Biochemist: What stands out on this target, a HicA family toxin from Methanocalculus, is a proline in an exposed loop, flanked by charged and polar residues. HicA toxins are generally small RNA-cutting proteins held in check by a partner antitoxin. The binder is a nanobody, and both chains are numbered straight along the sequences shown.

Target sequence: MKLSPVKAEKIIKILEETGFSCIRQKGSHIIMKHPDGRSIVIPDHQGEDLGRGIVRSIIRQAGLTREDFVNMLSK

Starting nanobody: QVQLVESGGGLVQAGGSLRLSCAASGFTVSKVAMAWYRQAPGKEREWVAAITAREGRIKYADSVKGRFTISRDNAKNTVYLQMNSLKPEDTAVYYCYVIVGGEYWGQGTQVTVSA

Here is the predicted structure of the unmutated complex.
Amino acid sequence: MKLSPVKAEKIIKILEETGFSCIRQKGSHIIMKHPDGRSIVIPDHQGEDLGRGIVRSIIRQAGLTREDFVNMLSK
Amino acid sequence: QVQLVESGGGLVQAGGSLRLSCAASGFTVSKVAMAWYRQAPGKEREWVAAITAREGRIKYADSVKGRFTISRDNAKNTVYLQMNSLKPEDTAVYYCYVIVGGEYWGQGTQVTVSA
């Protein structure tokens, strides 16, 4: 089982499918909010991949399992 | 221009039902997540229910689960909140909420549930 580094664009798309929307960008950080009140901060460093630790944290905050996330990436 | 207009509020006895409507303009309801919130006098606005884009994944606050149903009619560009088995604790102003490039709230509709 592994989580690979992932570009911010792919993470943002997955989060949008779960109901998050980008509400603003603060420097190199994109802030996404779900209508239920959850917020997630996505580092977006000029196309660099997000590290595994950050990806794991985002998945947890979004309420996704690792398997859900991996399946959504393959689409 | 994004606009949300709630309707369907009113006075109802405990145990009764109401259906709230949120007519949307300036965006397509099937393409974004939307939510209902409510605010009782002297309390903070609280989340009630949410519906996601396209496939319509749905979530409810524990306090309304099993009694309230969120849905949408894409042809009318409208989101609904069916409220059954109403309790006095459900008395509040109900707001429709969307995030579409920014955060937008409707003006609210009053729901009053008498004992």

How does the starting design use that proline?

Structural biologist: It is P35 of the target, and the nanobody crowds around it with A33 and A35 from CDR1, Y37 from the framework, and Y97 and I99 from CDR3. I99 also reaches target S21, I23, K33 and H34. Charge pairs frame the patch: binder K59 with target D36, and binder E103 with target K33. All of this is computed: the structures are models, nothing has been tested at the bench, and every effect on binding is a prediction.

Biochemist: Start with E103 in CDR3. Characterise the binding outcome of E103Y.

Structural biologist: Impaired binding, by prediction, so the baseline stays as it is. E103 forms a salt bridge with target K33. Tyrosine has no negative charge to offer that lysine, which probably accounts for the loss. The model doesn't settle on a reliable placement for the variant, so its new contacts can't be read.

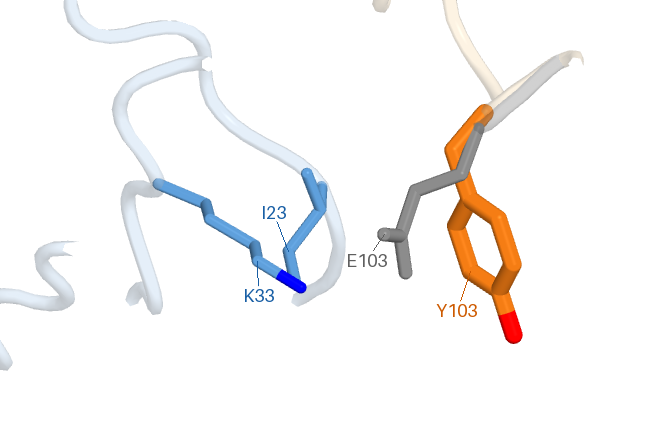
Close-up of E103Y laid onto the earlier design's pose, with the old side chain gray, the new one orange, and target I23 and K33 blue. The close-ups each come from a single predicted structure, whose polar contacts are dashed; some don't hold up in repeat predictions, and the text doesn't count them.

Biochemist: Next, I99, also in CDR3. Would you keep the I99L variant or drop it?

Structural biologist: Keep it; predicted binding improves, and I99L becomes the baseline. The gain isn't obvious from residue 99 itself: L99 still packs against target K33, H34 and P35 but gives up S21 and I23. Elsewhere, binder A50 now packs against P35, while A33 loses its contact with target G19. The altered packing around P35 may help, but the contacts don't prove it.

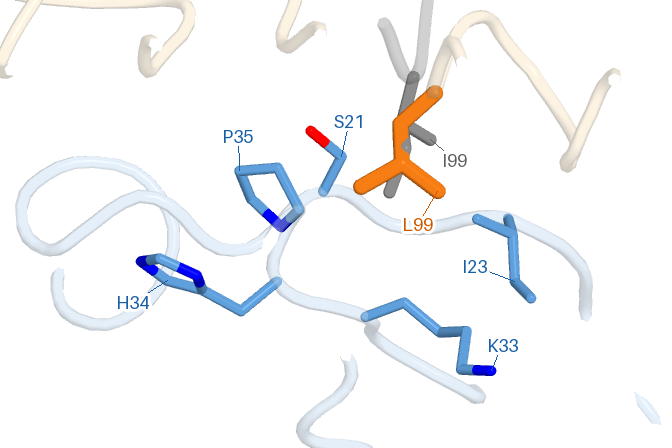
Close-up of I99L with target S21, I23, K33, H34 and P35.

Biochemist: A33 sits in CDR1. Would ordering A33G give me a better binder than I have now?

Structural biologist: Yes, a better binder is predicted, and G33 joins the baseline. Yet A33 packs against target P35, and G33 only grazes it. The substitution removes a methyl group and a little contact, so the listed contacts don't explain the gain.

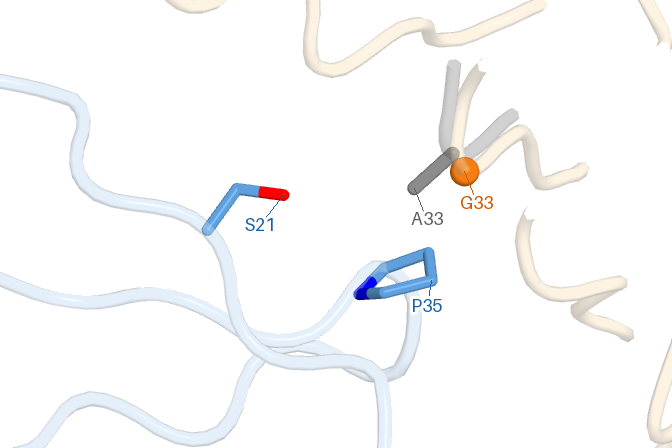
Close-up of A33G with target S21 and P35.

Biochemist: Back to CDR3, at Y97. Characterise the binding outcome of Y97W.

Structural biologist: Severely impaired binding, according to the model; the baseline stands. Y97 lays its ring against target P35. Tryptophan is aromatic too, but larger, and may be too big for the space. With no dependable pose for W97, that remains an inference.

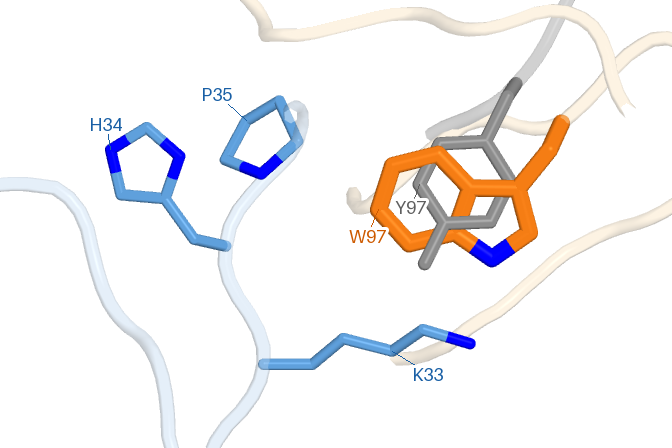
Close-up of Y97W with target K33, H34 and P35.

Biochemist: A53, in CDR2, has no steady contact with the target. Would you keep the A53P variant or drop it?

Structural biologist: Drop it; predicted binding suffers. P53 makes only faint contact with target E16, E17 and G19. Binder T52 gains packing on target T18, but Y37 loses its side-chain hydrogen bond to the backbone of target G37, and A50 comes away from P35. The losses plausibly outweigh the gains.

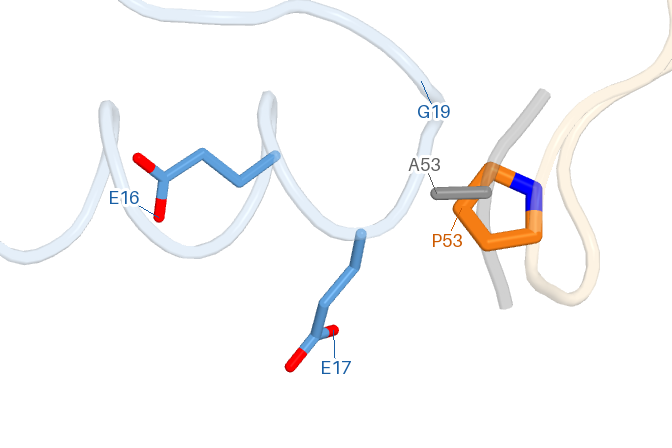
Close-up of A53P, with the old binder laid onto the new pose, and target E16, E17 and G19.

Biochemist: So A53 stays, and L99 is still in the baseline. Would ordering L99D give me a better binder than I have now?

Structural biologist: No, a much worse binder is expected, and L99 remains. It packs against target K33, H34 and P35. Aspartate swaps a greasy side chain for a small charged one, which suits packing on a proline poorly, even with a lysine nearby. The model finds no trustworthy position for D99.

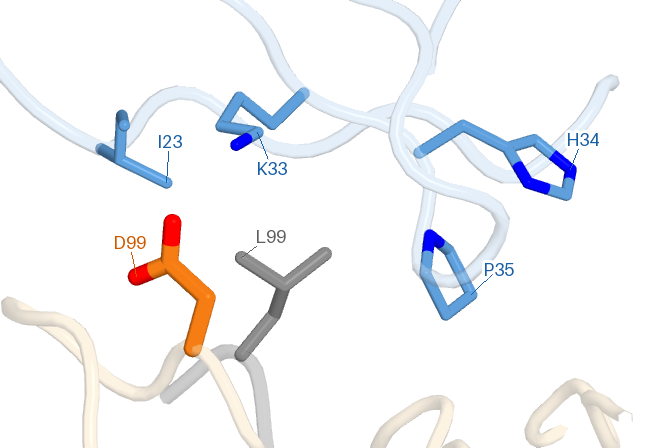
Close-up of L99D laid onto the earlier design's pose, with target I23, K33, H34 and P35.

Biochemist: Now two substitutions together, one in CDR2 and one in CDR3. Characterise the binding outcome of A53P/L99V.

Structural biologist: Improved binding, by prediction, and the pair enters the baseline. V99 packs against target S21, I23 and K33, and its backbone hydrogen-bonds to S21; L99's contacts with H34 and P35 go. P53 now packs on target E17, T52 packs on T18, and R54 forms a backbone-to-backbone hydrogen bond with E17. In exchange, Y37 loses its bond to G37, and A50 loses P35 and D36. A53P alone is predicted to hurt, so the context supplied by V99 seems to matter, but L99V alone is untested.

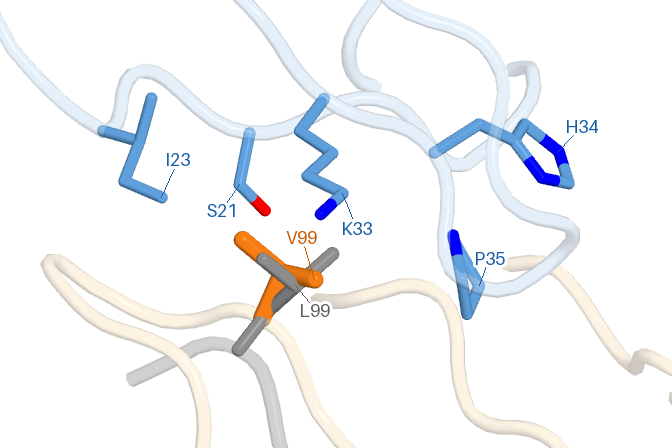
Close-up of L99V with target S21, I23, K33, H34 and P35.

Biochemist: K59 is in CDR2, near both a negative and a positive target residue. Would you keep the K59Q variant or drop it?

Structural biologist: Drop it; predicted binding suffers. K59 holds a salt bridge with target D36, though it also sits near the like-charged target R38. Q59 merely brushes H34, D36 and R38, and R54's backbone bond with E17 disappears. Glutamine is polar but uncharged, so the lost attraction to D36 probably costs more than easing the repulsion from R38 returns.

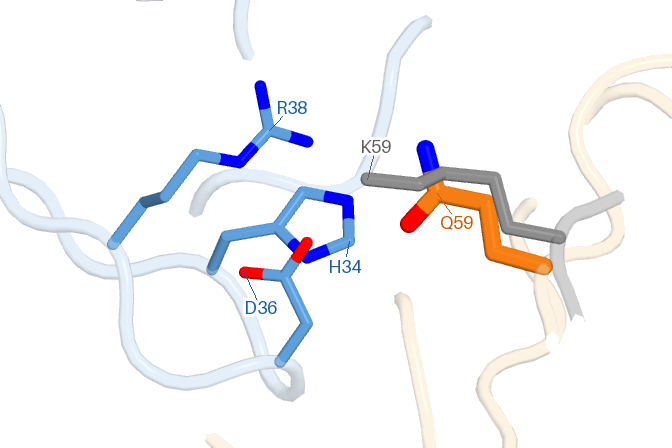
Close-up of K59Q with target H34, D36 and R38.

Biochemist: Position 99 again, now from valine. Would ordering V99Q give me a better binder than I have now?

Structural biologist: No, a worse binder is predicted; V99 stays. Q99 packs on target I23, K33 and P35, and its side chain hydrogen-bonds to the backbone of K33 and H34. Y37 regains its bond to G37, and A50 and T52 pack on P35. However, V99's contacts with S21 vanish, as do T52's packing on T18, P53's on E17 and R54's backbone bond with E17. New polar bonds at 99 apparently don't repay the loss of the CDR2 contacts.

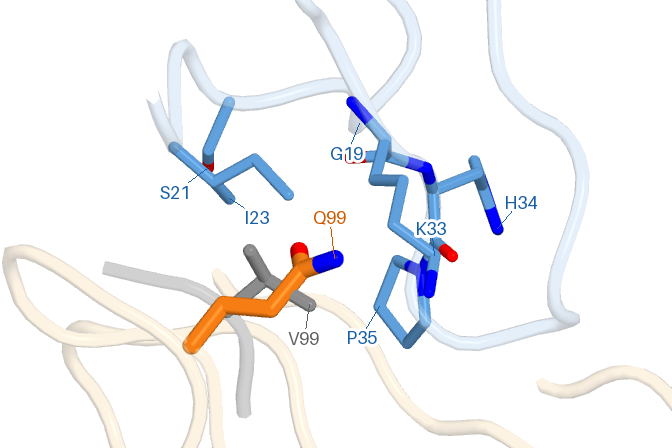
Close-up of V99Q with target G19, S21, I23, K33, H34 and P35.

Biochemist: A35 lies at the end of CDR1. Characterise the binding outcome of A35V.

Structural biologist: Severely impaired binding, the model predicts, so A35 stays. This small residue packs directly on target P35. Valine is just as greasy but bulkier, so crowding is the likely problem, though the variant has no reliable pose to confirm it.

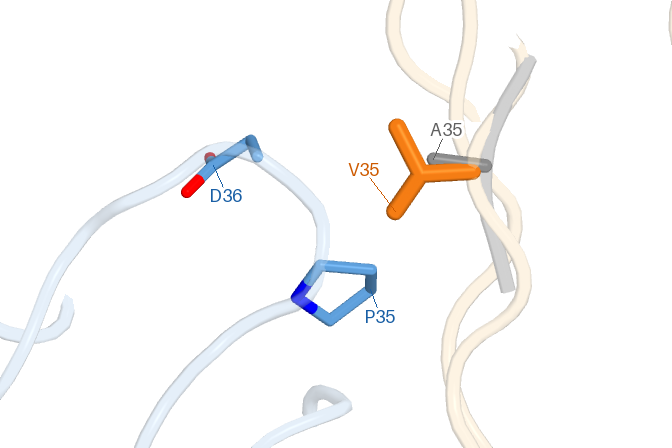
Close-up of A35V laid onto the earlier design's pose, with target P35 and D36.

Biochemist: Another pair, from CDR1 and CDR2. Would you keep the G33S/A50I variant or drop it?

Structural biologist: Drop it; predicted binding suffers badly. In the baseline, G33 lightly touches target G19 and P35, and A50 lightly touches H34. Both substitutions add bulk at a close-fitting spot, which may be the trouble. The pair can't tell us which one does the damage, and neither new side chain is placed reliably.

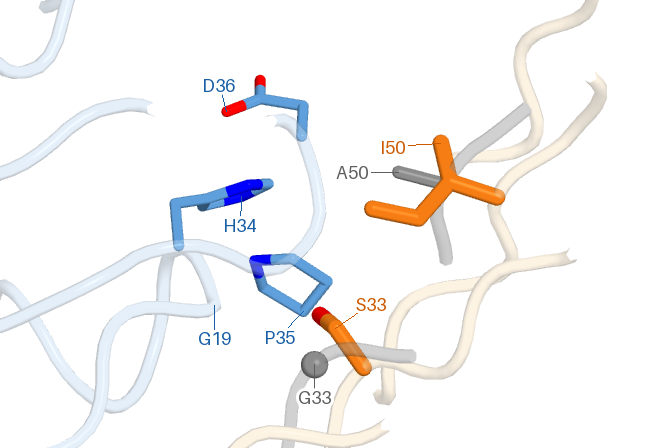
Close-up of G33S/A50I with target G19, H34, P35 and D36.

Biochemist: R57 is at the far side of CDR2. Would ordering R57F give me a better binder than I have now?

Structural biologist: Yes, a much better binder is predicted, and F57 joins the baseline. R57 packs only on target T18. F57 keeps that contact and adds L64 and M72, two greasy residues. An aromatic ring suits such neighbors better than a charged side chain, which probably underlies the gain.

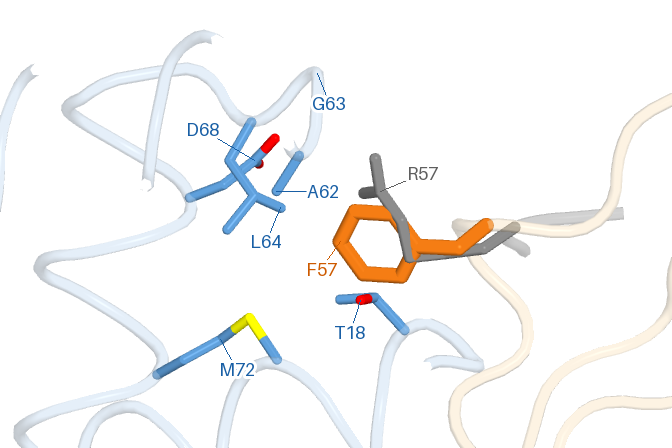
Close-up of R57F with target T18, A62, G63, L64, D68 and M72.

Biochemist: Return to Y97 in CDR3. Characterise the binding outcome of Y97N.

Structural biologist: Impaired binding, by prediction; Y97 is retained. Its packing on target P35 fades to a light touch with N97, and E103 loses its packing on I23 and K33. Asparagine is smaller and lacks an aromatic ring, so it likely covers the proline poorly.

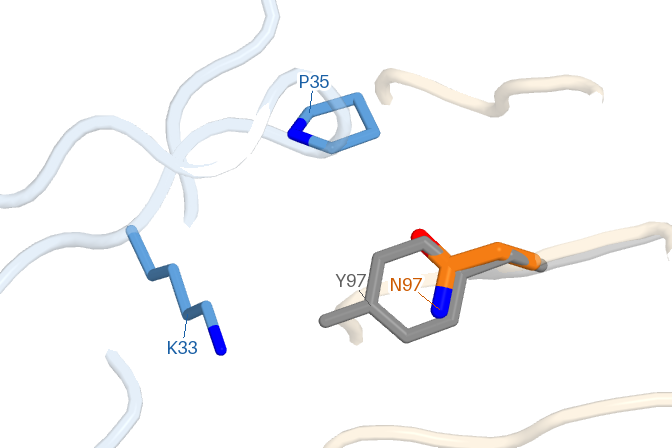
Close-up of Y97N with target K33 and P35.

Biochemist: Next, a CDR2 and CDR3 pair. Would you keep the R54G/V99I variant or drop it?

Structural biologist: Drop it; predicted binding suffers badly. R54 has a salt bridge and a backbone hydrogen bond with target E17, and packs on E17 and M72. G54 has no steady contact. I99 packs on K33, H34 and P35 but loses V99's contacts with S21 and I23. Y37 regains its bond to G37, while P53 loses E17 and F57 loses M72. Losing the arginine's charge beside E17 is a plausible cause, but the two substitutions aren't separated.

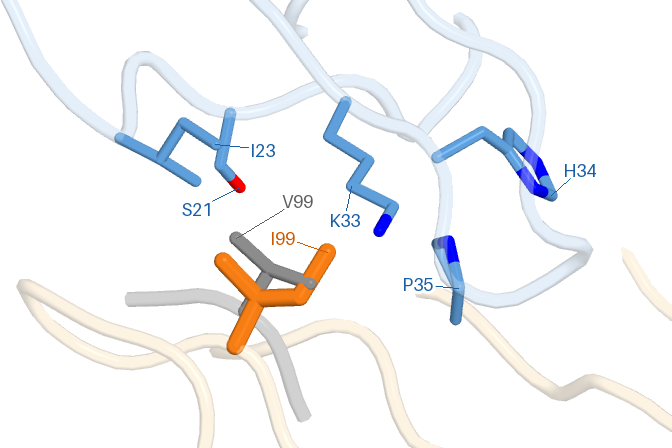
Close-up of V99I with target S21, I23, K33, H34 and P35.

Biochemist: Now two neighbors in CDR2. Would ordering P53A/R54S give me a better binder than I have now?

Structural biologist: No, a much worse binder is predicted. A53 has no steady contact, and S54 just brushes target E17, without R54's salt bridge. T52 also loses T18, and F57 loses L64 and M72, although A50 gains P35 and D36. Serine can't replace arginine's positive charge, but the blame can't be divided between the two substitutions.

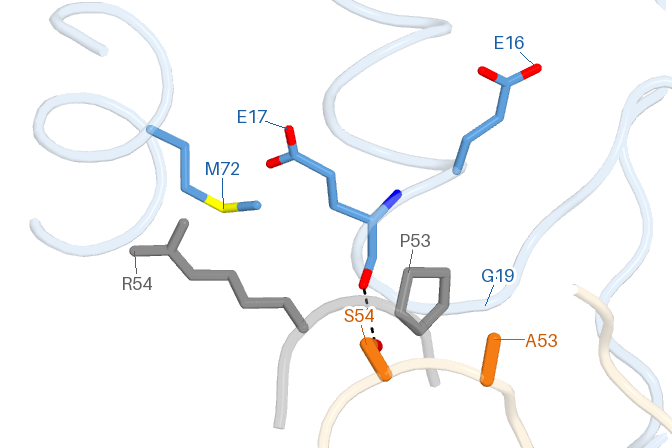
Close-up of P53A/R54S with target E16, E17, G19 and M72.

Biochemist: Position 53 on its own, then. Characterise the binding outcome of P53L.

Structural biologist: Severely impaired binding, according to the prediction; P53 stays. L53 still packs on target E17, as P53 does, so the contacts don't explain the drop.

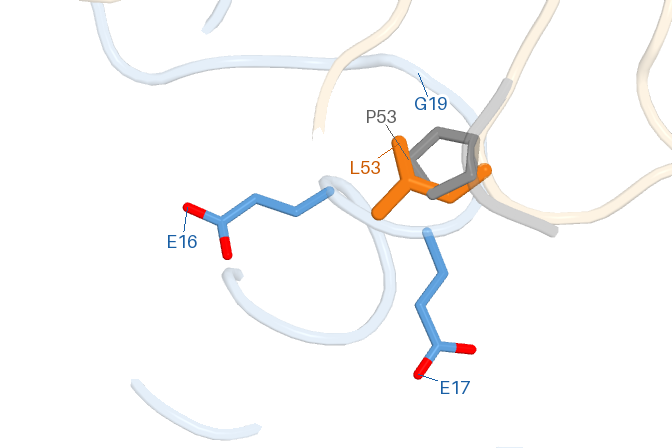
Close-up of P53L with target E16, E17 and G19.

Biochemist: G102 is in CDR3, beside E103. Would you keep the G102S variant or drop it?

Structural biologist: Either way; predicted binding doesn't shift appreciably, and the baseline keeps G102. Glycine and serine both touch target I23 only lightly. F57 gains packing on D68, with no clear benefit.

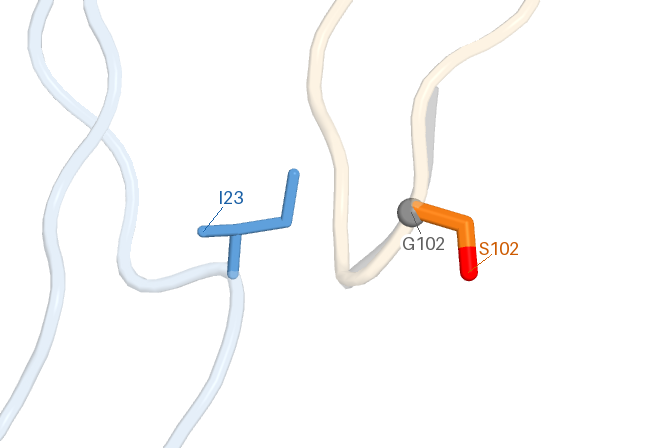
Close-up of G102S with target I23.

Biochemist: Which design comes out on top?

Structural biologist: The baseline carrying A33G, A53P, R57F and I99V relative to the start. It is predicted to bind far better than the starting design.

Final nanobody: QVQLVESGGGLVQAGGSLRLSCAASGFTVSKVGMAWYRQAPGKEREWVAAITPREGFIKYADSVKGRFTISRDNAKNTVYLQMNSLKPEDTAVYYCYVVVGGEYWGQGTQVTVSA

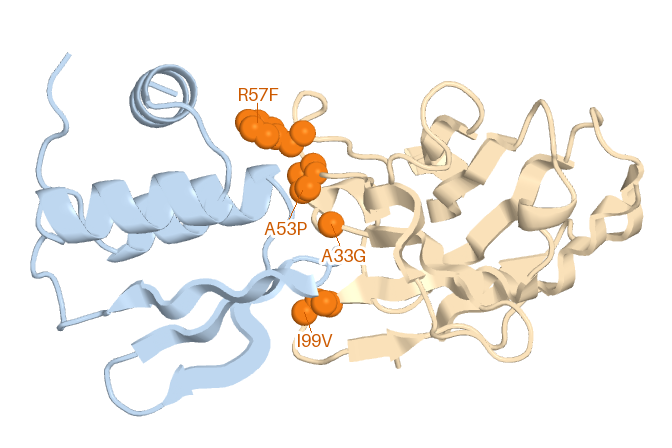
The whole final complex, target pale blue and binder pale orange, with side chains that differ from the start as orange spheres.

Biochemist: What does this target want from a binder?

Structural biologist: Around target P35, the predictions favor tyrosine at 97, since both a larger ring and a small polar residue score as losses, and alanine at 35, where added bulk looks harmful. Glycine is favored at 33; bulk at 33 or 50 is suspect, but only from a joint test.

At 99, keep a greasy side chain. Valine works in the best design, alongside P53, while aspartate and glutamine are predicted to weaken binding. Isoleucine's return there is unresolved, because R54 changed with it.

For charge, keep K59 facing target D36 and E103 facing target K33. R54 facing E17 looks valuable too, though it was only ever changed with a partner.

Put an aromatic at 57, over T18, L64 and M72; phenylalanine there brings the largest single predicted gain. Proline at 53 depends on its surroundings: unfavorable with L99, favorable when V99 arrives with it, and not replaceable by leucine. Position 102 seems indifferent to a small change. Above all, avoid trading a matched charge for a neutral side chain, or adding bulk where the nanobody already sits close to the proline.